# Engineering an antibody Fv against a peptidase M48 protein

The target is a peptidase M48 domain-containing protein from unclassified Methylococcaceae.

Target sequence, possibly a single domain: MSVEGEKQLGEENARQVAEQMGIFDNPELVSYIQSIGQRQAEKSPYQDVNYQFQIVDLEEPNAFALPGGYVYVSRGLLLLLNSEDELAGVIGHEIGHV

Starting heavy (HC) and light (LC) chains, each numbered sequentially: VH: EVKLLESGPGLVQPSQTLSLTCTVSGFSLTDYTVSWVRQPPGKGLEWIAAITFNGFKSYNSALKSRLSINRDTSKSQVFLKMNSLQTEDTAIYFCTREGEYGSLDYWGPGTMVTVSS VL: DIQMTQSPPSLSASLGDKVTITCQASQDTLGFLAWYQQKPGKAPRQLIRYASFLELGTPSRFSGSGSGRDFSFSISNVASEDIASYYCLQSFLSQTFGAGTKLEIK

Modelled complex:
Amino acid sequence: MSVEGEKQLGEENARQVAEQMGIFDNPELVSYIQSIGQRQAEKSPYQDVNYQFQIVDLEEPNAFALPGGYVYVSRGLLLLLNSEDELAGVIGHEIGHV
Amino acid sequence: EVKLLESGPGLVQPSQTLSLTCTVSGFSLTDYTVSWVRQPPGKGLEWIAAITFNGFKSYNSALKSRLSINRDTSKSQVFLKMNSLQTEDTAIYFCTREGEYGSLDYWGPGTMVTVSS
Amino acid sequence: DIQMTQSPPSLSASLGDKVTITCQASQDTLGFLAWYQQKPGKAPRQLIRYASFLELGTPSRFSGSGSGRDFSFSISNVASEDIASYYCLQSFLSQTFGAGTKLEIK
Repeated sequence: MSVEGEKQLGEENARQVAEQMGIFDNPELVSYIQSIGQRQAEKSPYQDVNYQFQIVDLEEPNAFALPGGYVYVSRGLLLLLNSEDELAGVIGHEIGHV
Repeated sequence: EVKLLESGPGLVQPSQTLSLTCTVSGFSLTDYTVSWVRQPPGKGLEWIAAITFNGFKSYNSALKSRLSINRDTSKSQVFLKMNSLQTEDTAIYFCTREGEYGSLDYWGPGTMVTVSS
Repeated sequence: DIQMTQSPPSLSASLGDKVTITCQASQDTLGFLAWYQQKPGKAPRQLIRYASFLELGTPSRFSGSGSGRDFSFSISNVASEDIASYYCLQSFLSQTFGAGTKLEIK
């Protein structure tokens, strides 16, 4: 699969995330998650992906990533985690999947 | 080289507790989720439990009341216990590693568990 | 829980045929679907992740496609070494295997 093909597939499924699950629109919280993700990406040997971070409106704690660098954490996961370090660990793990 | 290896009792009796160990190498349990999957003779694959890279546990809803999964990250071991065994629990039990997008990319060879009186 | 319906339960093919196996999920999987090959007496082998991404070492005659709830797996130019059972796995939020498809050669 080409880089363009992965990006197209990720974009298609990103639209489905927004339509089916809903995006929790909190720009300040998203910016916070983005900053954590950027720090984790800088520590990774895989530095050629432009990651995008969103919060899904899901009560169940979860995190996942789509092809093309789309990374999601659920609202429920954010309520469950007790520290920035725990959140960074989850985000770093999802970055490893892209 | 990524490897997973299951060990267990082979033959057990109904009502007893099954204890299985998965020993892994070539990766850290703090980096990867490990799952257990079983397969009754002549039948399909059934996911039964997982423990995530950060220690969260999940179970097949039909079996949840009888299952417990744990790990010892320093020994690279994952443990599965299943209470109240029945003959229908006879199966090959595999441990497997979660890779990209939740897929199960590396598998052990499996261990046969026979529940019979 | 997500239900997976895999079809057909078995199929018989001649060498060189193209065969197609399908999996349908009860809910959107967001592409989190993998395909496995299992030969008798062996552990499953992952062939495809995320619906269509071939694993390293998977022959190019294998392919996967689909999105949302509907997925297909195809083998072009079926060979004798393809005799196996094939399973899909959905892995969004939970883990569910399809019931499997046994491929036989005529």

All structures and binding outcomes here come from computation rather than experiment.

1. Should the binder carry HC G102K + LC F53M, its affinity is predicted to rise. HC Gly102 has no steady contact, whereas lysine packs against target Phe64 and hydrogen-bonds to the backbone of target Ala63. LC Met53 keeps the old ring's contacts with target Met1, Glu6 and Pro67 but loses Leu9. The lysine's reach plausibly helps, though neither replacement is tested alone. Both are carried forward.

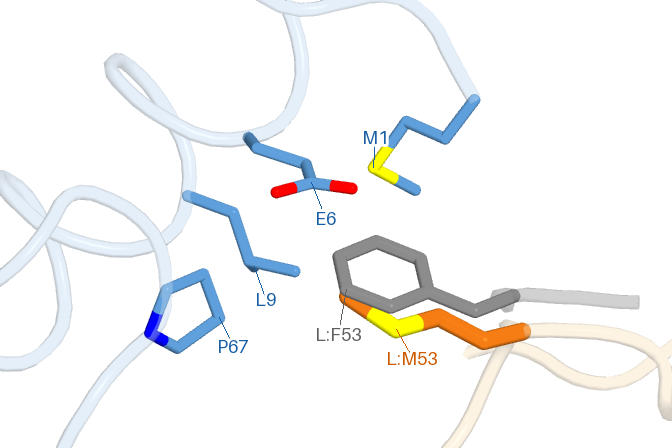
LC F53M beside target Met1, Glu6, Leu9 and Pro67, with the old side chain gray, the new one orange and target residues blue. Each close-up shows one of several predicted models, with close polar atoms joined by dashes; a bond that most other predictions lack is treated as absent in the text.

2. The expected effect of HC F53Y + HC Y101N + LC F32N is that binding gets much weaker. The variant cannot be placed reliably on the target. The original rings cover target Val90 and His93, Leu66 and Pro67, and Phe64 and Leu66, respectively. Small, polar asparagines probably cover such nonpolar surface poorly. The variant is dropped.

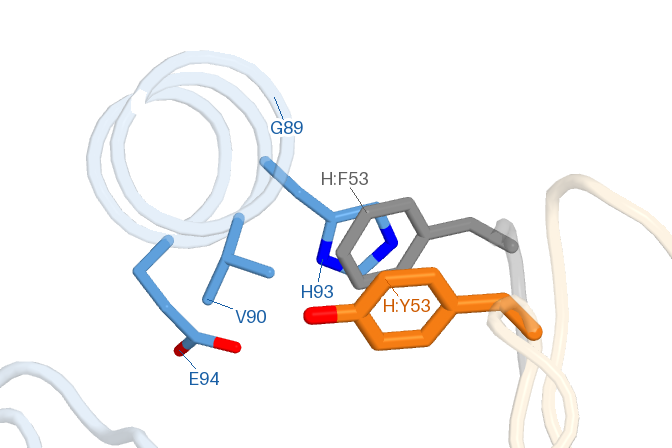
HC F53Y beside target Gly89, Val90, His93 and Glu94.

3. If the binder undergoes HC F56Y + LC Y50N + LC F92V, its complex is predicted to form far less readily, and no dependable structure emerges. Beforehand, HC Phe56 meets target Leu81, LC Tyr50 lies against target Leu9 and Pro67 while hydrogen-bonding to Asn13, and LC Phe92 covers target Met21 and Phe64. Shrinking both LC residues may leave these surfaces bare. Nothing is kept.

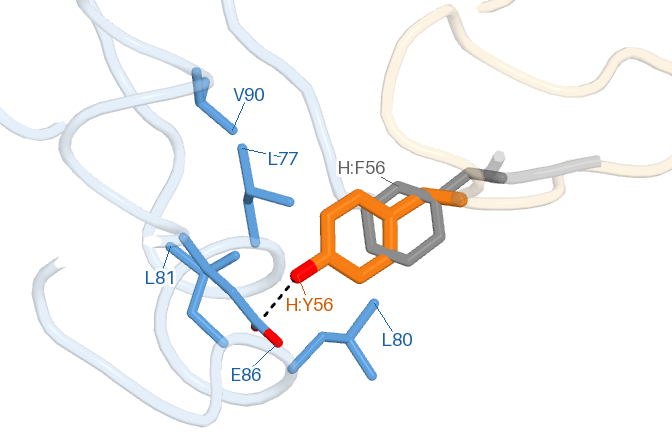
HC F56Y near target Leu77, Leu80 and Leu81.

4. Here is the call for HC F53P + LC S52G: predicted binding is about flat. Proline gives up the packing against target Val90 and His93, and glycine loses a glancing contact with target Met1. New contacts elsewhere, including HC Glu100 with target His97, may compensate. The best design so far remains variant 1.

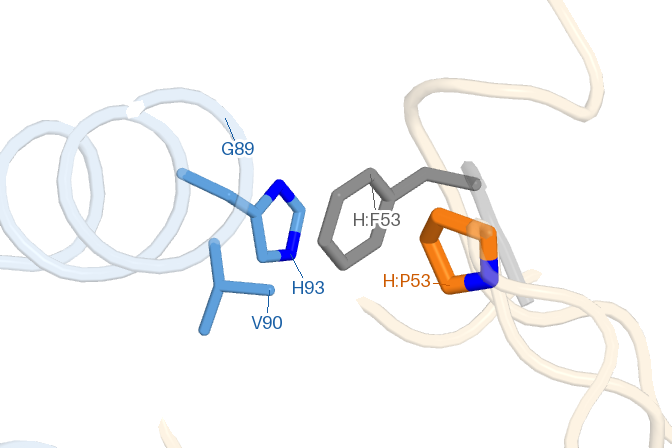
HC F53P beside target Gly89, Val90 and His93.

5. Should the binder carry HC T33D + LC D28L, its modelled affinity rises. HC Asp33 just reaches target His93, where threonine has no steady contact. LC Leu28 packs against target Gln20, which aspartate only grazes, and HC Phe53 adds target Gly89. These small shifts do not reveal which replacement matters. Both are carried forward.

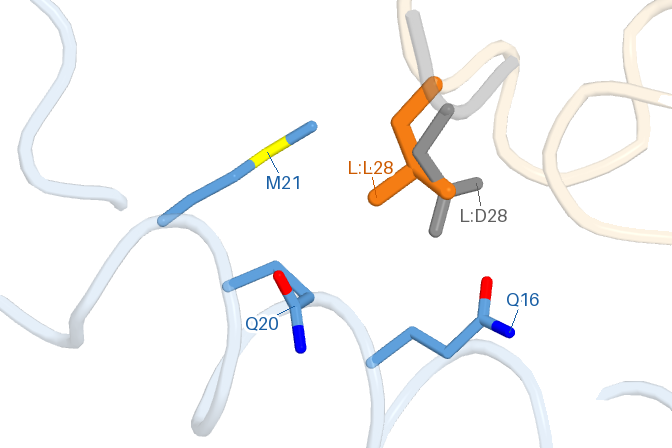
LC D28L beside target Gln16, Gln20 and Met21.

6. The computed effect of LC L28D + LC M53E is that binding gets much weaker. LC Asp28 still meets target Gln20, but LC Glu53 loses methionine's contacts with target Met1, Glu6 and Pro67. HC Tyr101 and HC Lys102 also lose packing. Repulsion between the new glutamate and target Glu6 is a plausible cause. Variant 5 stands.

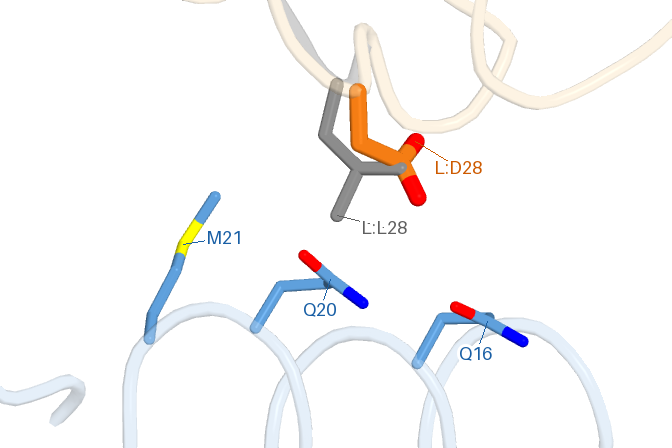
LC L28D beside target Gln16, Gln20 and Met21.

7. If the binder undergoes HC E100K + LC S52T, its complex is expected to form about as readily. Before and after, HC position 100 only brushes target His97, and LC position 52 only brushes target Met1 and Leu9. Such marginal contact may explain why even a charge reversal is tolerated. Neither replacement is kept.

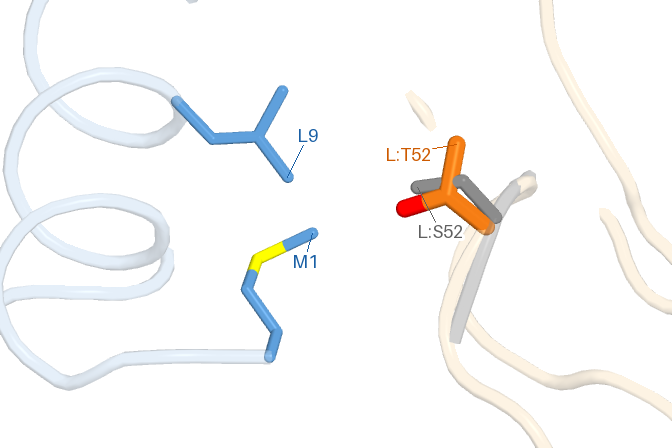
LC S52T beside target Met1 and Leu9.

8. Here is the call for HC K102G + LC L28D: predicted binding is down. Both restore starting residues. Glycine forfeits the hydrogen bond to target Ala63 and the packing against Phe64, while aspartate merely grazes target Gln16 and Gln20. This fits a useful role for the lysine without isolating it. Variant 5 remains the best design so far.

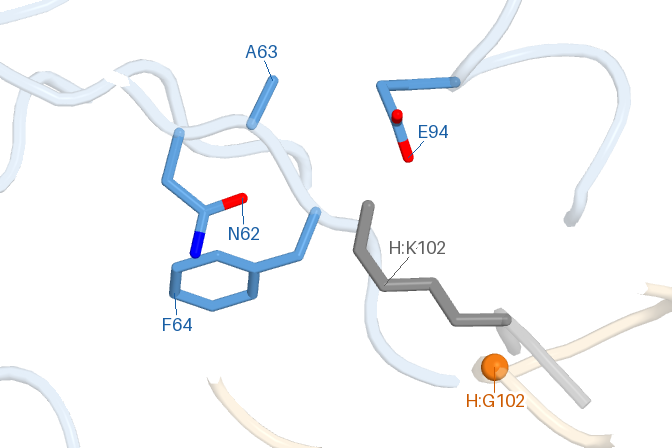
HC K102G beside target Asn62, Ala63, Phe64 and Glu94.

9. Should the binder carry HC G99L + LC L30H, its affinity is predicted to fall sharply. HC Leu99, like glycine, skims target His97. LC His30 keeps leucine's contacts with target Val17 and Met21, loses Phe64 and gains a hydrogen bond to Gln16. The contacts do not explain so large a fall, though replacing a flexible glycine might strain the HC loop. The variant is dropped.

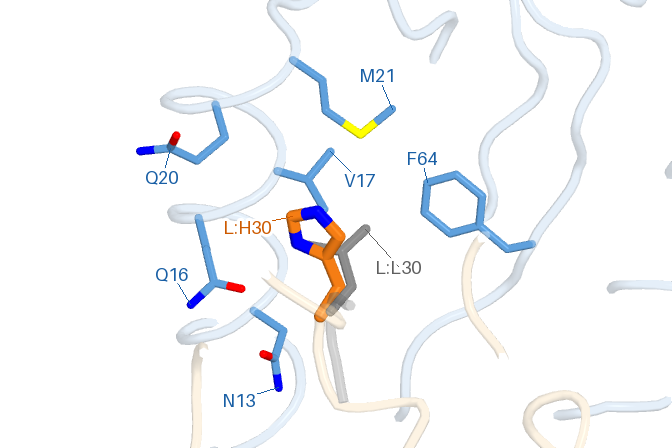
LC L30H beside target Gln16, Val17, Met21 and Phe64.

10. The expected effect of HC F56P + LC Y50A is that binding gets much weaker, with no trustworthy model of the complex. Alanine is presumably too short to replace tyrosine against target Leu9 and Pro67, and it has no hydroxyl for Asn13. Proline removes the ring that meets target Leu81 and may distort its own loop. Neither is kept.

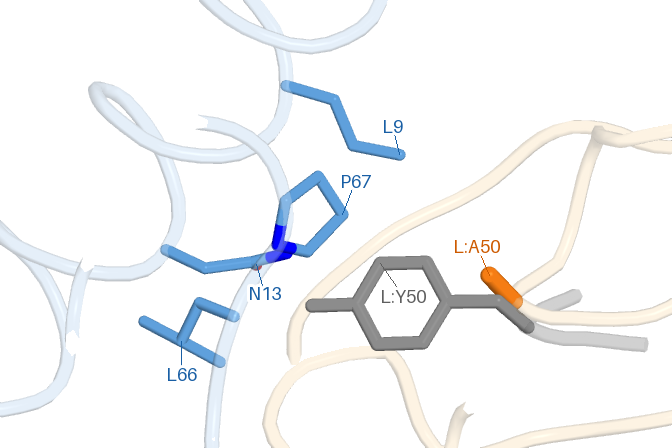
LC Y50A beside target Leu9, Asn13, Leu66 and Pro67.

11. If the binder undergoes LC F32I + LC Y50W, its complex is predicted to form far less readily, and its placement is again uncertain. Isoleucine offers no flat ring to target Phe64 and Leu66. Tryptophan is bulkier than tyrosine and lacks its hydroxyl. Hydrophobic character alone seems insufficient here, and variant 5 stands.

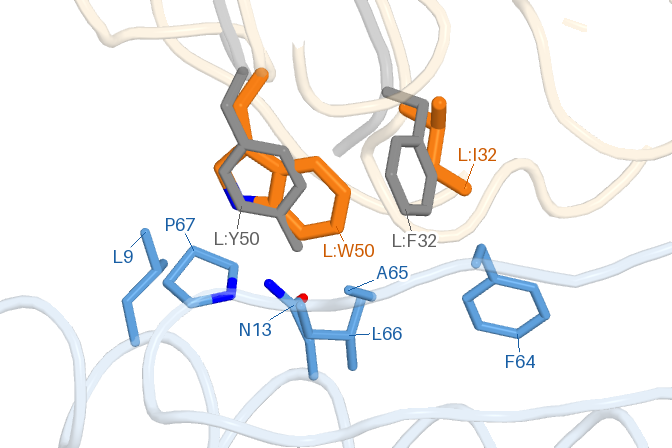
LC F32I + LC Y50W beside target Leu9, Asn13, Phe64, Leu66 and Pro67.

12. Here is the call for HC K57E + LC L28D + LC L30F: predicted binding is up. LC Phe30 keeps target Val17 and Met21 and trades Phe64 for Gln16 and Gln20. LC Asp28 retains packing against target Gln20 and adds a hydrogen bond to it. HC position 57 has no steady contact either way. Since LC L28D also appears in two poorer variants, its value may depend on its neighbors, such as the broad ring now lying along the target helix. All three are carried forward.

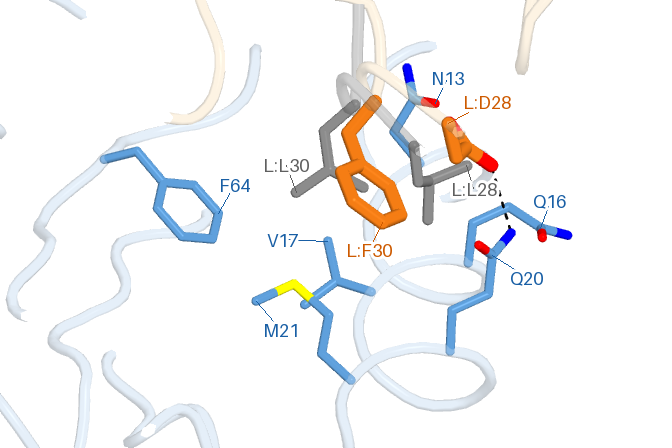
LC L28D + LC L30F beside target Gln16, Val17, Gln20 and Met21.

13. Should the binder carry HC F53Q + LC F32N, its modelled affinity falls. HC Gln53 keeps target His93 but loses Gly89 and Val90. LC Asn32 loses target Phe64 and scarcely reaches Leu66. Because variant 4 tolerates losing the HC Phe53 ring, the LC replacement is the likelier cause. Variant 12 remains the best design so far.

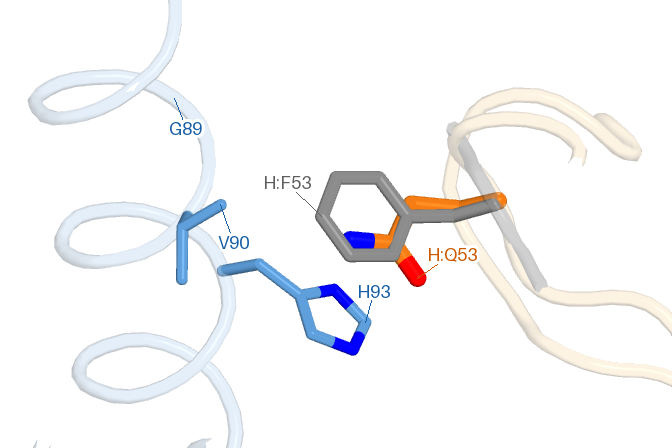
HC F53Q beside target Gly89, Val90 and His93.

14. The computed effect of HC F56W + HC Y101S + LC F30N is that binding gets much weaker. Tryptophan gains packing against target Leu77 and Leu81, but serine loses target Leu66 and Pro67, and asparagine retains only target Val17. Hydrogen bonds to target Asn13 and Gln20 also disappear. The lost rings apparently outweigh the larger one, and the variant is dropped.

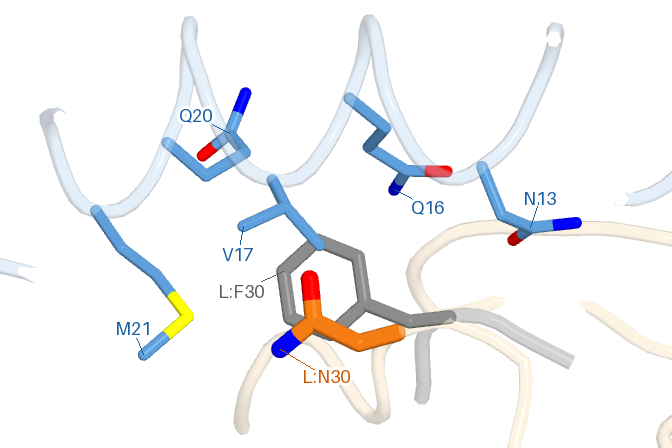
LC F30N beside target Gln16, Val17, Gln20 and Met21.

15. If the binder undergoes HC Y32L + LC D28H, its complex is expected to form about as readily. HC Leu32 grazes target His93 and His97, where tyrosine has no steady contact. LC His28 exchanges the hydrogen bond to target Gln20 for added packing against Gln16, perhaps an even trade. Neither is kept.

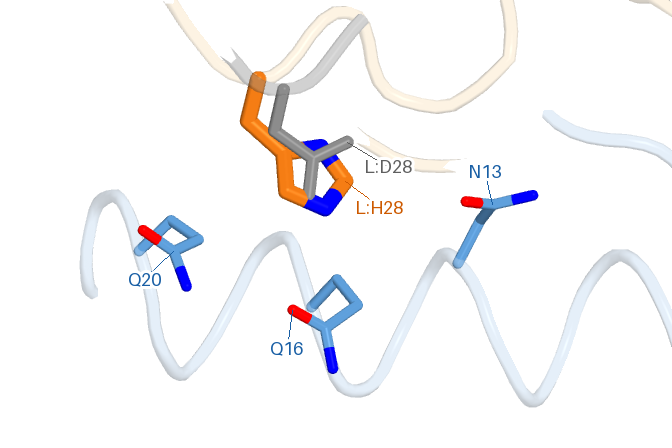
LC D28H beside target Asn13, Gln16 and Gln20.

The best design overall is variant 12, which has a confidently modelled interface and is predicted to bind far better than the start. Its net replacements are HC T33D + HC K57E + HC G102K + LC L30F + LC F53M.

Final sequence: VH: EVKLLESGPGLVQPSQTLSLTCTVSGFSLTDYDVSWVRQPPGKGLEWIAAITFNGFESYNSALKSRLSINRDTSKSQVFLKMNSLQTEDTAIYFCTREGEYKSLDYWGPGTMVTVSS VL: DIQMTQSPPSLSASLGDKVTITCQASQDTFGFLAWYQQKPGKAPRQLIRYASMLELGTPSRFSGSGSGRDFSFSISNVASEDIASYYCLQSFLSQTFGAGTKLEIK

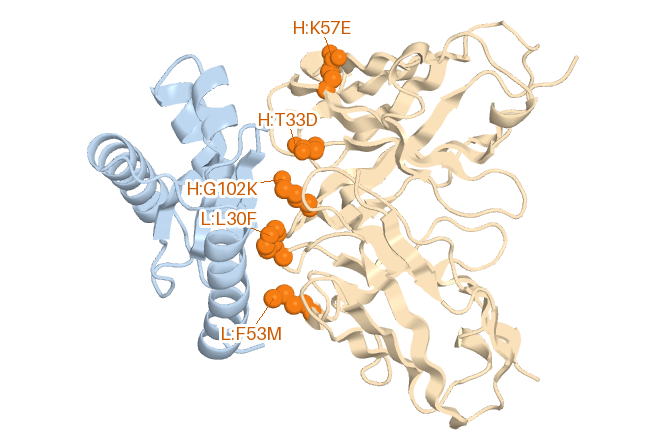
The final complex, with the target pale blue, the binder pale orange and side chains that differ from the start as orange spheres.

The predictions favor aromatic cover over target Phe64, Leu66 and Pro67, supplied by HC Tyr101, LC Phe32, LC Phe92 and LC Tyr50, which also hydrogen-bonds to target Asn13. They favor a long hydrogen-bond donor at HC 102 to reach the target Ala63 backbone, phenylalanine at LC 30 along the target helix from Gln16 to Met21, and a nonpolar residue such as methionine at LC 53. LC 28, LC 52, HC 53 and HC 100 appear more forgiving.

Because replacements always come in groups, these preferences are inferences. The predictions argue against small or polar substitutes for the central rings, reshaping LC Phe32 and LC Tyr50 together, negative charge at LC 53 near target Glu6, and possibly bulk at HC Gly99.